Side-chain replacements in a minibinder against ribonuclease VapC

The target was ribonuclease VapC from Cytophagales: MQYFDTDVLIHYLINQEPAKHQQAQELYRRAASSQTFFISLLSLQELTYALAKLPLKDIAAMDIAATVKNWHSPDLVNFNVEMFARALHLAQQIGFKNINDCLHVALAEAHHCTELVTYNRKDFARLQPFTSLKINIL

The starting design was a 65-residue minibinder: SKEYTKKVAEAIRIFIRLVKGDDVDLEYAEALFRSLSDEEFQDMMFLVFMWQAAGDEKVVDRLLQ

The predicted pose of the binder on its target:
Amino acid sequence: MQYFDTDVLIHYLINQEPAKHQQAQELYRRAASSQTFFISLLSLQELTYALAKLPLKDIAAMDIAATVKNWHSPDLVNFNVEMFARALHLAQQIGFKNINDCLHVALAEAHHCTELVTYNRKDFARLQPFTSLKINIL
Amino acid sequence: SKEYTKKVAEAIRIFIRLVKGDDVDLEYAEALFRSLSDEEFQDMMFLVFMWQAAGDEKVVDRLLQ
Repeated sequence: MQYFDTDVLIHYLINQEPAKHQQAQELYRRAASSQTFFISLLSLQELTYALAKLPLKDIAAMDIAATVKNWHSPDLVNFNVEMFARALHLAQQIGFKNINDCLHVALAEAHHCTELVTYNRKDFARLQPFTSLKINIL
Repeated sequence: SKEYTKKVAEAIRIFIRLVKGDDVDLEYAEALFRSLSDEEFQDMMFLVFMWQAAGDEKVVDRLLQ
């Protein structure tokens, strides 16, 4: 079970960088065919915010909305206090300014993911020593 | 408009201070967060997301009024 970080979802949806776009689409295609991906409500909330800042054409926005709708419930999970407390302990190690990355790791752990997939080496590499998740930096 | 409890108001402000790097006792902060009811915890998380989306504490101040 692969936990997809928000920046993987952005590169999947939007061809800002062709090599990353192609890579993200291949990753999603494989994981979807085997039903081995997990997308959290946190990732969808961050994605929605990031998309609102982009100068997208109406057609692209409609295609993105249709795709995100297919990712919704029941695989969307609200945080509970246990996941939040785990994230606080991770943030104690790497800094509280990175709390959202710690929340991603806590969510992936709580949902029994084996791997967290991201393009963000800087923030997530520092988390590898504190989790049994494979932090897969693309 | 929604009326938030005093614990939710304290919780969101403690969280913001943690993220900003202020000197906050983590044991106190965790105990506060764990003392929230399920509804209060979801309210705090909504305010966290609103604060992060706006990039400005003013949105939280308005919502807490």

The site centred on target Phe79, Val81, Phe84 and Leu88, a hydrophobic patch covered by binder Phe15, Phe33, Phe41, Met44 and Met45. It extended to target Phe96 and Ile99 and to target Leu42, Gln45 and Tyr49, while target Glu82, His89 and Asn100 offered polar partners. All structures and binding effects here were model predictions, and experiments might show otherwise. Below, residues are the binder's unless labelled as the target's.

Step 1 applied Leu18→Phe/Phe41→Tyr/Gln52→Lys/Ala53→Val to the starting design, the initial running best. Leu18 had touched target Phe96, Phe41 the central patch and Ala53 target Tyr49, while Gln52 hydrogen-bonded to target Asn100. The variant gave a large loss in predicted affinity. No reliable complex emerged, so the cause could not be traced.

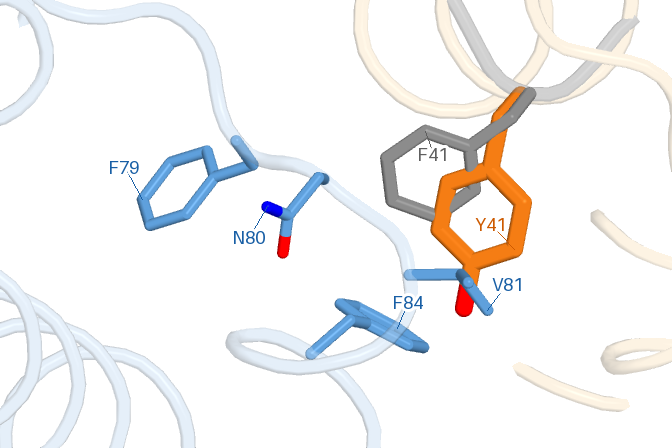
Phe41→Tyr laid onto the earlier pose, with the old side chain gray, the new one orange, and target Phe79, Asn80, Val81 and Phe84 blue. These views use one predicted model apiece and draw its polar contacts as dashes; a bond that most other predictions lack is treated as absent in the text.

Step 2 tried Arg34→Leu/Phe49→Trp. Arg34 had touched target Val81 and formed a salt bridge with target Glu82, and Phe49 lay against target Leu42, Gln45 and Phe79. There was reason to expect weaker binding. Leu34 kept only target Val81, while Trp49 met target Gln45 and Asn78. Losing the charge pair or the hydrophobic contacts could explain the decline.

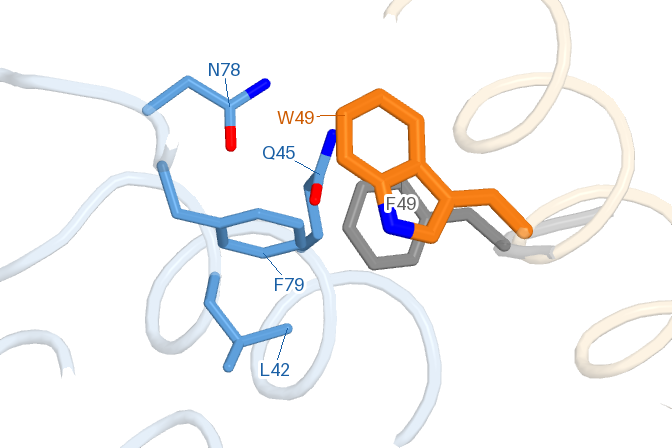
Phe49→Trp beside target Leu42, Gln45, Asn78 and Phe79.

Step 3 was Leu18→Glu/Glu30→Tyr, replacing a contact with target Phe96 and a hydrogen bond to target His89. Afterward, the binder showed a large modelled loss in affinity relative to the running best. Its placement was uncertain, but a carboxylate would plausibly suit an aromatic face poorly.

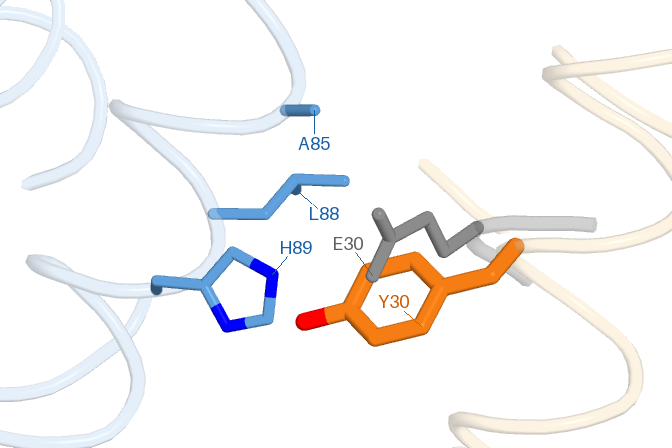
Glu30→Tyr laid onto the earlier pose, near target Ala85, Leu88 and His89.

Step 4, Glu30→Ser/Gln42→Phe, changed the residues hydrogen-bonded to target His89 and the backbone of target Phe79. I'd call it a heavy loser for predicted binding. No dependable pose was found, though serine may have been too short for the first bond, and a phenyl ring cannot make the second.

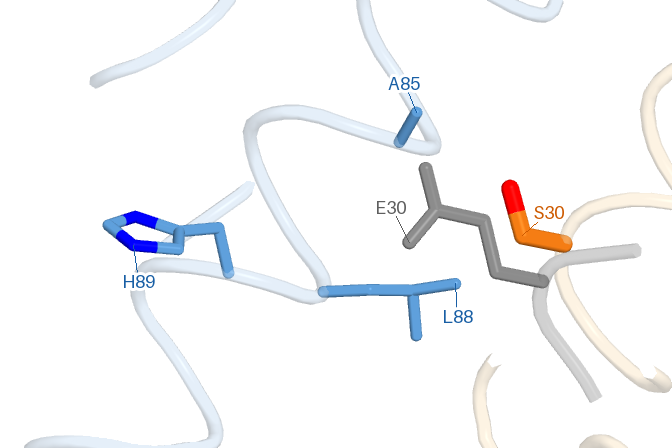
Glu30→Ser near target Ala85, Leu88 and His89.

Step 5 combined Leu18→Phe/Gln42→Ile, at the contacts with target Phe96 and the target Phe79 backbone. The variant's computed affinity decreased sharply. With the binding mode unresolved, extra bulk at 18 and a missing hydrogen bond at 42 both remained possible causes.

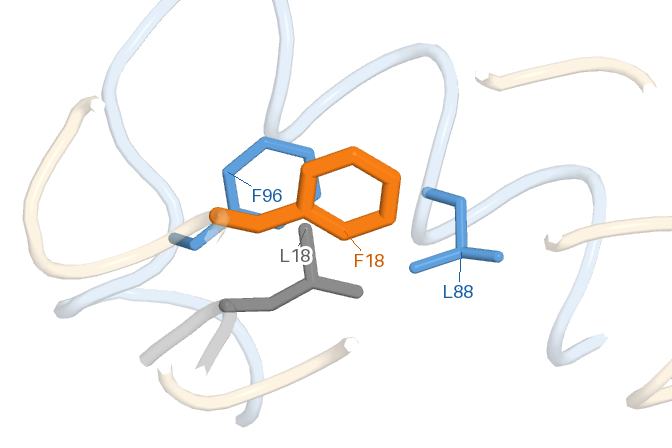
Leu18→Phe beside target Leu88 and Phe96.

Step 6 made Phe15→Leu/Ala53→Ile. Phe15 had spanned target Phe84 and Ile99, and Ala53 touched target Tyr49. The result was a loss in predicted affinity. Ile53 kept its partner, but Leu15 reached only target Phe84. Met44 also lost target Phe84 and Phe49 lost target Leu42, so thinner hydrophobic coverage was a likely cause.

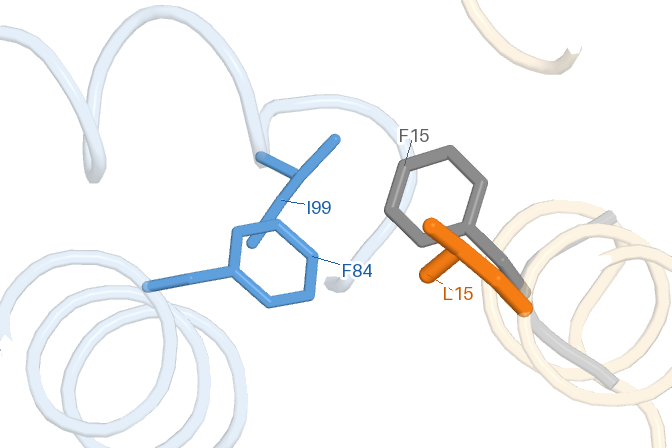
Phe15→Leu beside target Phe84 and Ile99.

Step 7 tried Phe33→His/Phe41→Met/Gln42→Met/Phe49→Asn. Phe33 had rested on target Phe84 and Leu88, and the other three all contacted target Phe79. There was reason to expect much weaker binding. The binder could not be placed reliably, perhaps because three phenyl rings left a largely nonpolar interface at once.

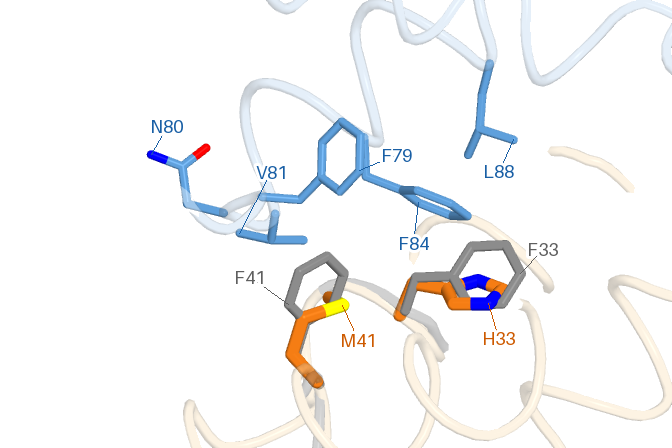
Phe41→Met and Phe33→His laid onto the earlier pose, with target Phe79, Asn80, Val81, Phe84 and Leu88.

Step 8 was Arg34→Ile/Met45→Leu. Arg34 had paired with target Glu82, and Met45 lay against target Phe79 and Phe84. After these replacements, the binder's modelled affinity fell far below that of the running best, still the starting design. The pose was too uncertain to explain this, although the salt-bridging arginine was again gone.

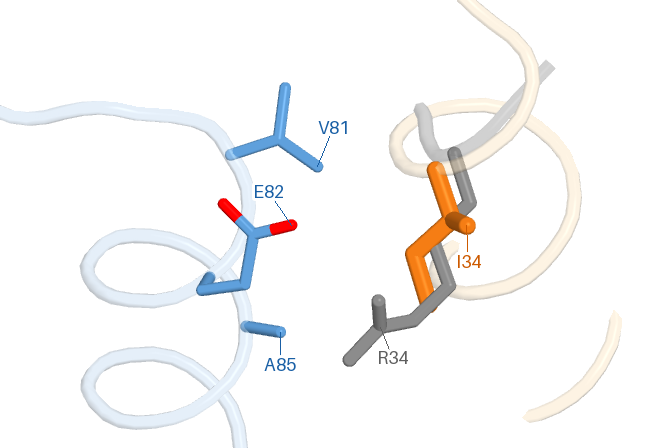
Arg34→Ile near target Val81, Glu82 and Ala85.

Step 9 made Met45→Trp/Phe49→Ser, a helical turn apart. Between them, the old residues had covered target Leu42, Gln45, Phe79 and Phe84. I'd call the pair a winner for predicted binding, and it became the running best. Trp45 kept both target phenylalanines, reached target Leu103 and hydrogen-bonded to target Gln45, while Ser49 only grazed target Gln45 and Tyr49. An indole offers both a broad nonpolar face and a hydrogen-bond donor, and serine may have made room for it, but neither replacement was tested alone.

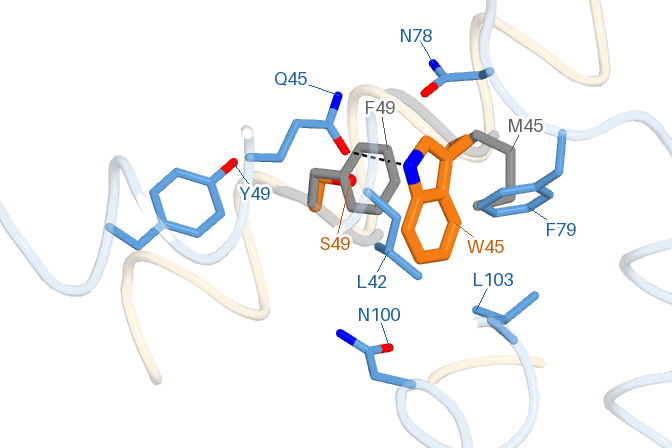
Met45→Trp and Phe49→Ser among target Leu42, Gln45, Tyr49, Phe79 and Leu103.

Step 10 tried Phe15→Met/Leu18→Phe on that design. Phe15 had touched target Phe84 and Ile99, and Leu18 target Phe96. The variant's computed affinity decreased greatly. Met15 lost target Ile99, while Phe18 and Leu26 both gained target Leu88. The added contacts apparently did not offset uncovering target Ile99 or accommodating a larger ring.

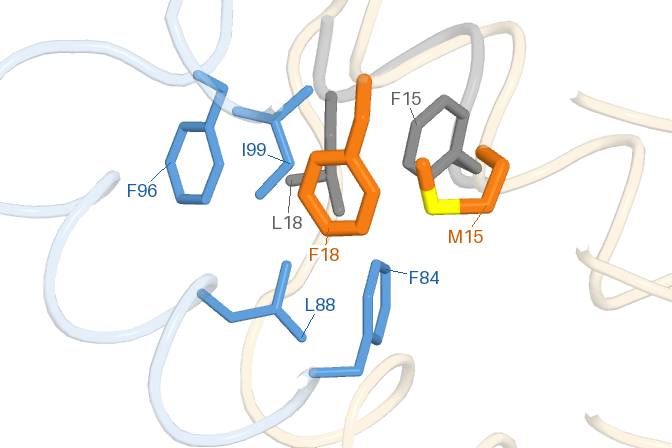
Phe15→Met and Leu18→Phe with target Phe84, Leu88, Phe96 and Ile99.

Step 11 was Gln42→Glu/Trp51→Tyr. In the running best, neither old residue touched the target consistently. The variant gave a gain in predicted affinity, and both replacements were carried forward. The new residues made no lasting contact either, so the contacts did not explain the gain.

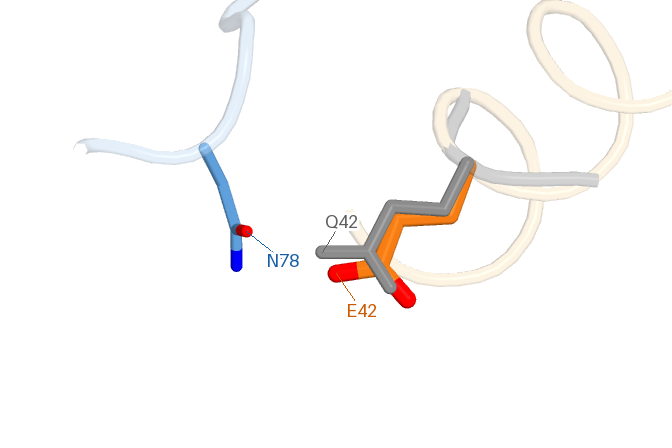
Gln42→Glu near target Asn78.

Step 12 made Leu26→Pro/Phe41→Leu. Leu26 had lain against target Gln92 and Phe96, and Phe41 against target Phe79, Asn80, Val81 and Phe84. There was reason to expect weaker binding. Leu41 kept those partners and Arg34 gained target Ala85, but Pro26 merely brushed target Gln92. Proline, which can disturb a helix and no longer reached target Phe96, seemed the likelier cause.

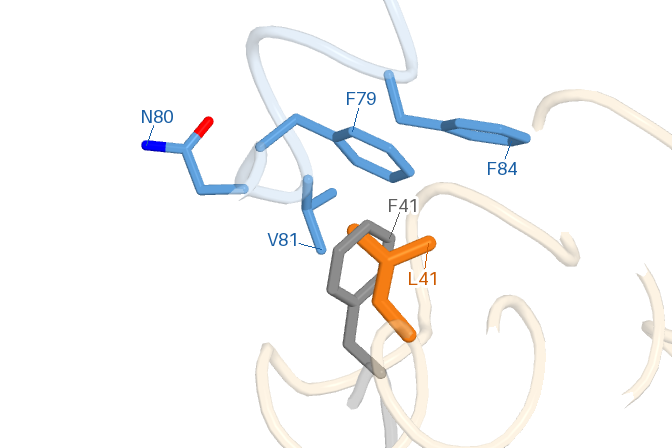
Phe41→Leu beside target Phe79, Asn80, Val81 and Phe84.

Step 13 tried Val19→Gln/Leu26→Met. Val19 had skimmed target Phe96, Lys97 and Ile99, and Leu26 met target Gln92 and Phe96. Afterward, the binder showed rough parity in modelled affinity with the running best, which was retained. Contacts were unchanged, suggesting that methionine could stand in for leucine and that position 19 was peripheral.

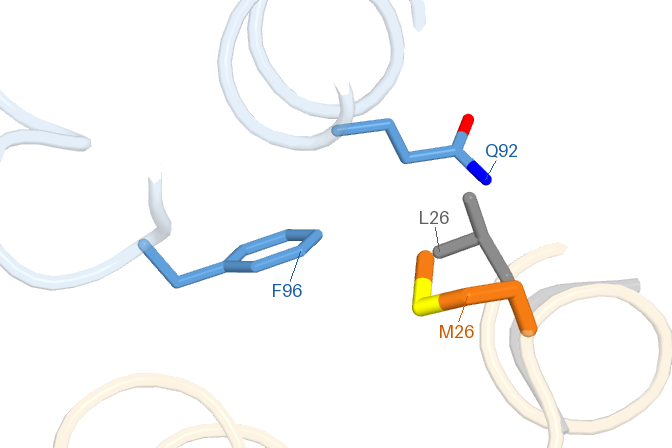
Leu26→Met beside target Gln92 and Phe96.

Step 14 was Leu26→Glu/Val59→Ala. Leu26 had those same partners, and Val59 had no regular partner on the target. I'd call this a heavy loser for predicted binding. No trustworthy pose resulted. Charge beside target Phe96 may have hurt, though an effect of Ala59 on the fold could not be excluded.

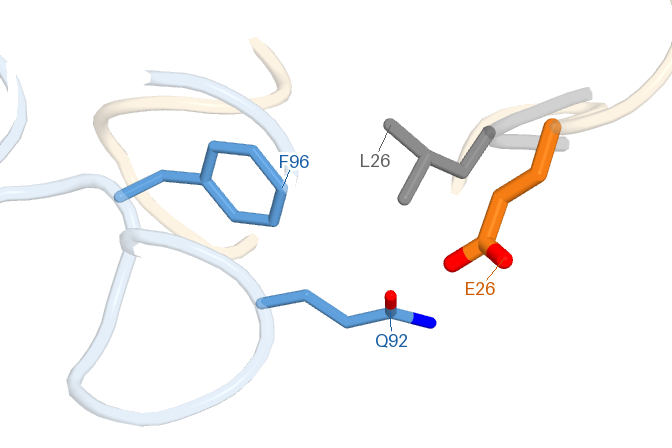
Leu26→Glu laid onto the earlier pose, beside target Gln92 and Phe96.

Step 15 combined Phe15→Leu/Phe41→Leu/Val48→Tyr/Ala53→Ile. Phe15 had touched target Phe84 and Ile99, Phe41 the central patch and Ala53 target Tyr49, while Val48 had no stable contact. The variant's computed affinity increased, making it the running best. Leu15 again gave up target Ile99, but Tyr48 now covered it. Leu41 and Ile53 kept their partners, Val19 settled against target Lys97, and Trp45 added target Leu42 and Asn100. Compensation by Tyr48 could explain the contrast with step 6, although other positions differed too.

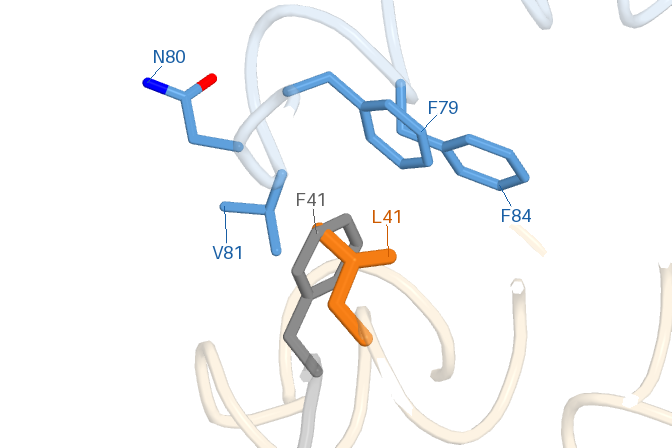
Phe41→Leu with target Phe79, Asn80, Val81 and Phe84.

Step 16 tried Leu15→Tyr/Met44→Ile/Phe46→Leu/Gln52→Lys. Leu15 and Met44 had rested on target Phe84, Phe46 grazed target Tyr49, and Gln52 hydrogen-bonded to target Asn100. The variant gave a large loss in predicted affinity. Its pose was unresolved, leaving crowding at target Phe84 and loss of the hydrogen bond as guesses.

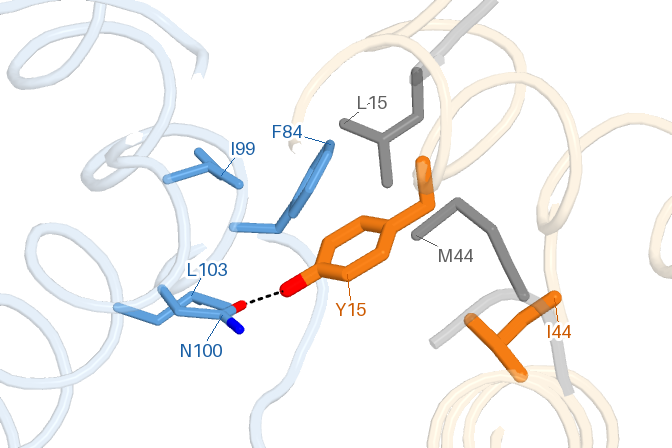
Leu15→Tyr and Met44→Ile near target Phe84, Ile99, Asn100 and Leu103.

The best design overall came from step 15: SKEYTKKVAEAIRILIRLVKGDDVDLEYAEALFRSLSDEELEDMWFLYSMYQIAGDEKVVDRLLQ

It carried Phe15→Leu/Phe41→Leu/Gln42→Glu/Met45→Trp/Val48→Tyr/Phe49→Ser/Trp51→Tyr/Ala53→Ile. Its interface was modelled with confidence, and its predicted binding was far better than the starting design's.

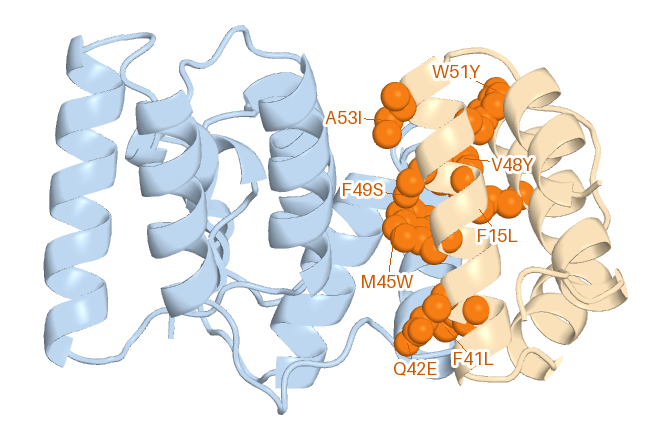
The whole final complex, with the target pale blue, the binder pale orange and side chains that differ from the start as orange spheres.

The predictions favored hydrophobic coverage of the patch around target Phe79 and Phe84, supplied by Leu15, Phe33, Leu41, Met44 and Trp45. Trp45 also bonded to target Gln45 and was favored together with a small Ser49. The best designs kept target Ile99 covered, by Phe15 or Tyr48, and met target Phe96 with leucine at 18 and a similar nonpolar chain at 26. Ser49, Met50 and Ile53 lay against target Tyr49, while Glu30 and Gln52 supplied hydrogen bonds to target His89 and Asn100.

The predictions disfavored variants that uncovered target Ile99, put phenylalanine or glutamate at 18, put proline or glutamate at 26, made 42 hydrophobic, or replaced Glu30 or Gln52. Variants replacing Arg34 also fared worse, although its salt bridge was not among the final contacts. Every step changed several residues, so each of these preferences remained an inference from combinations.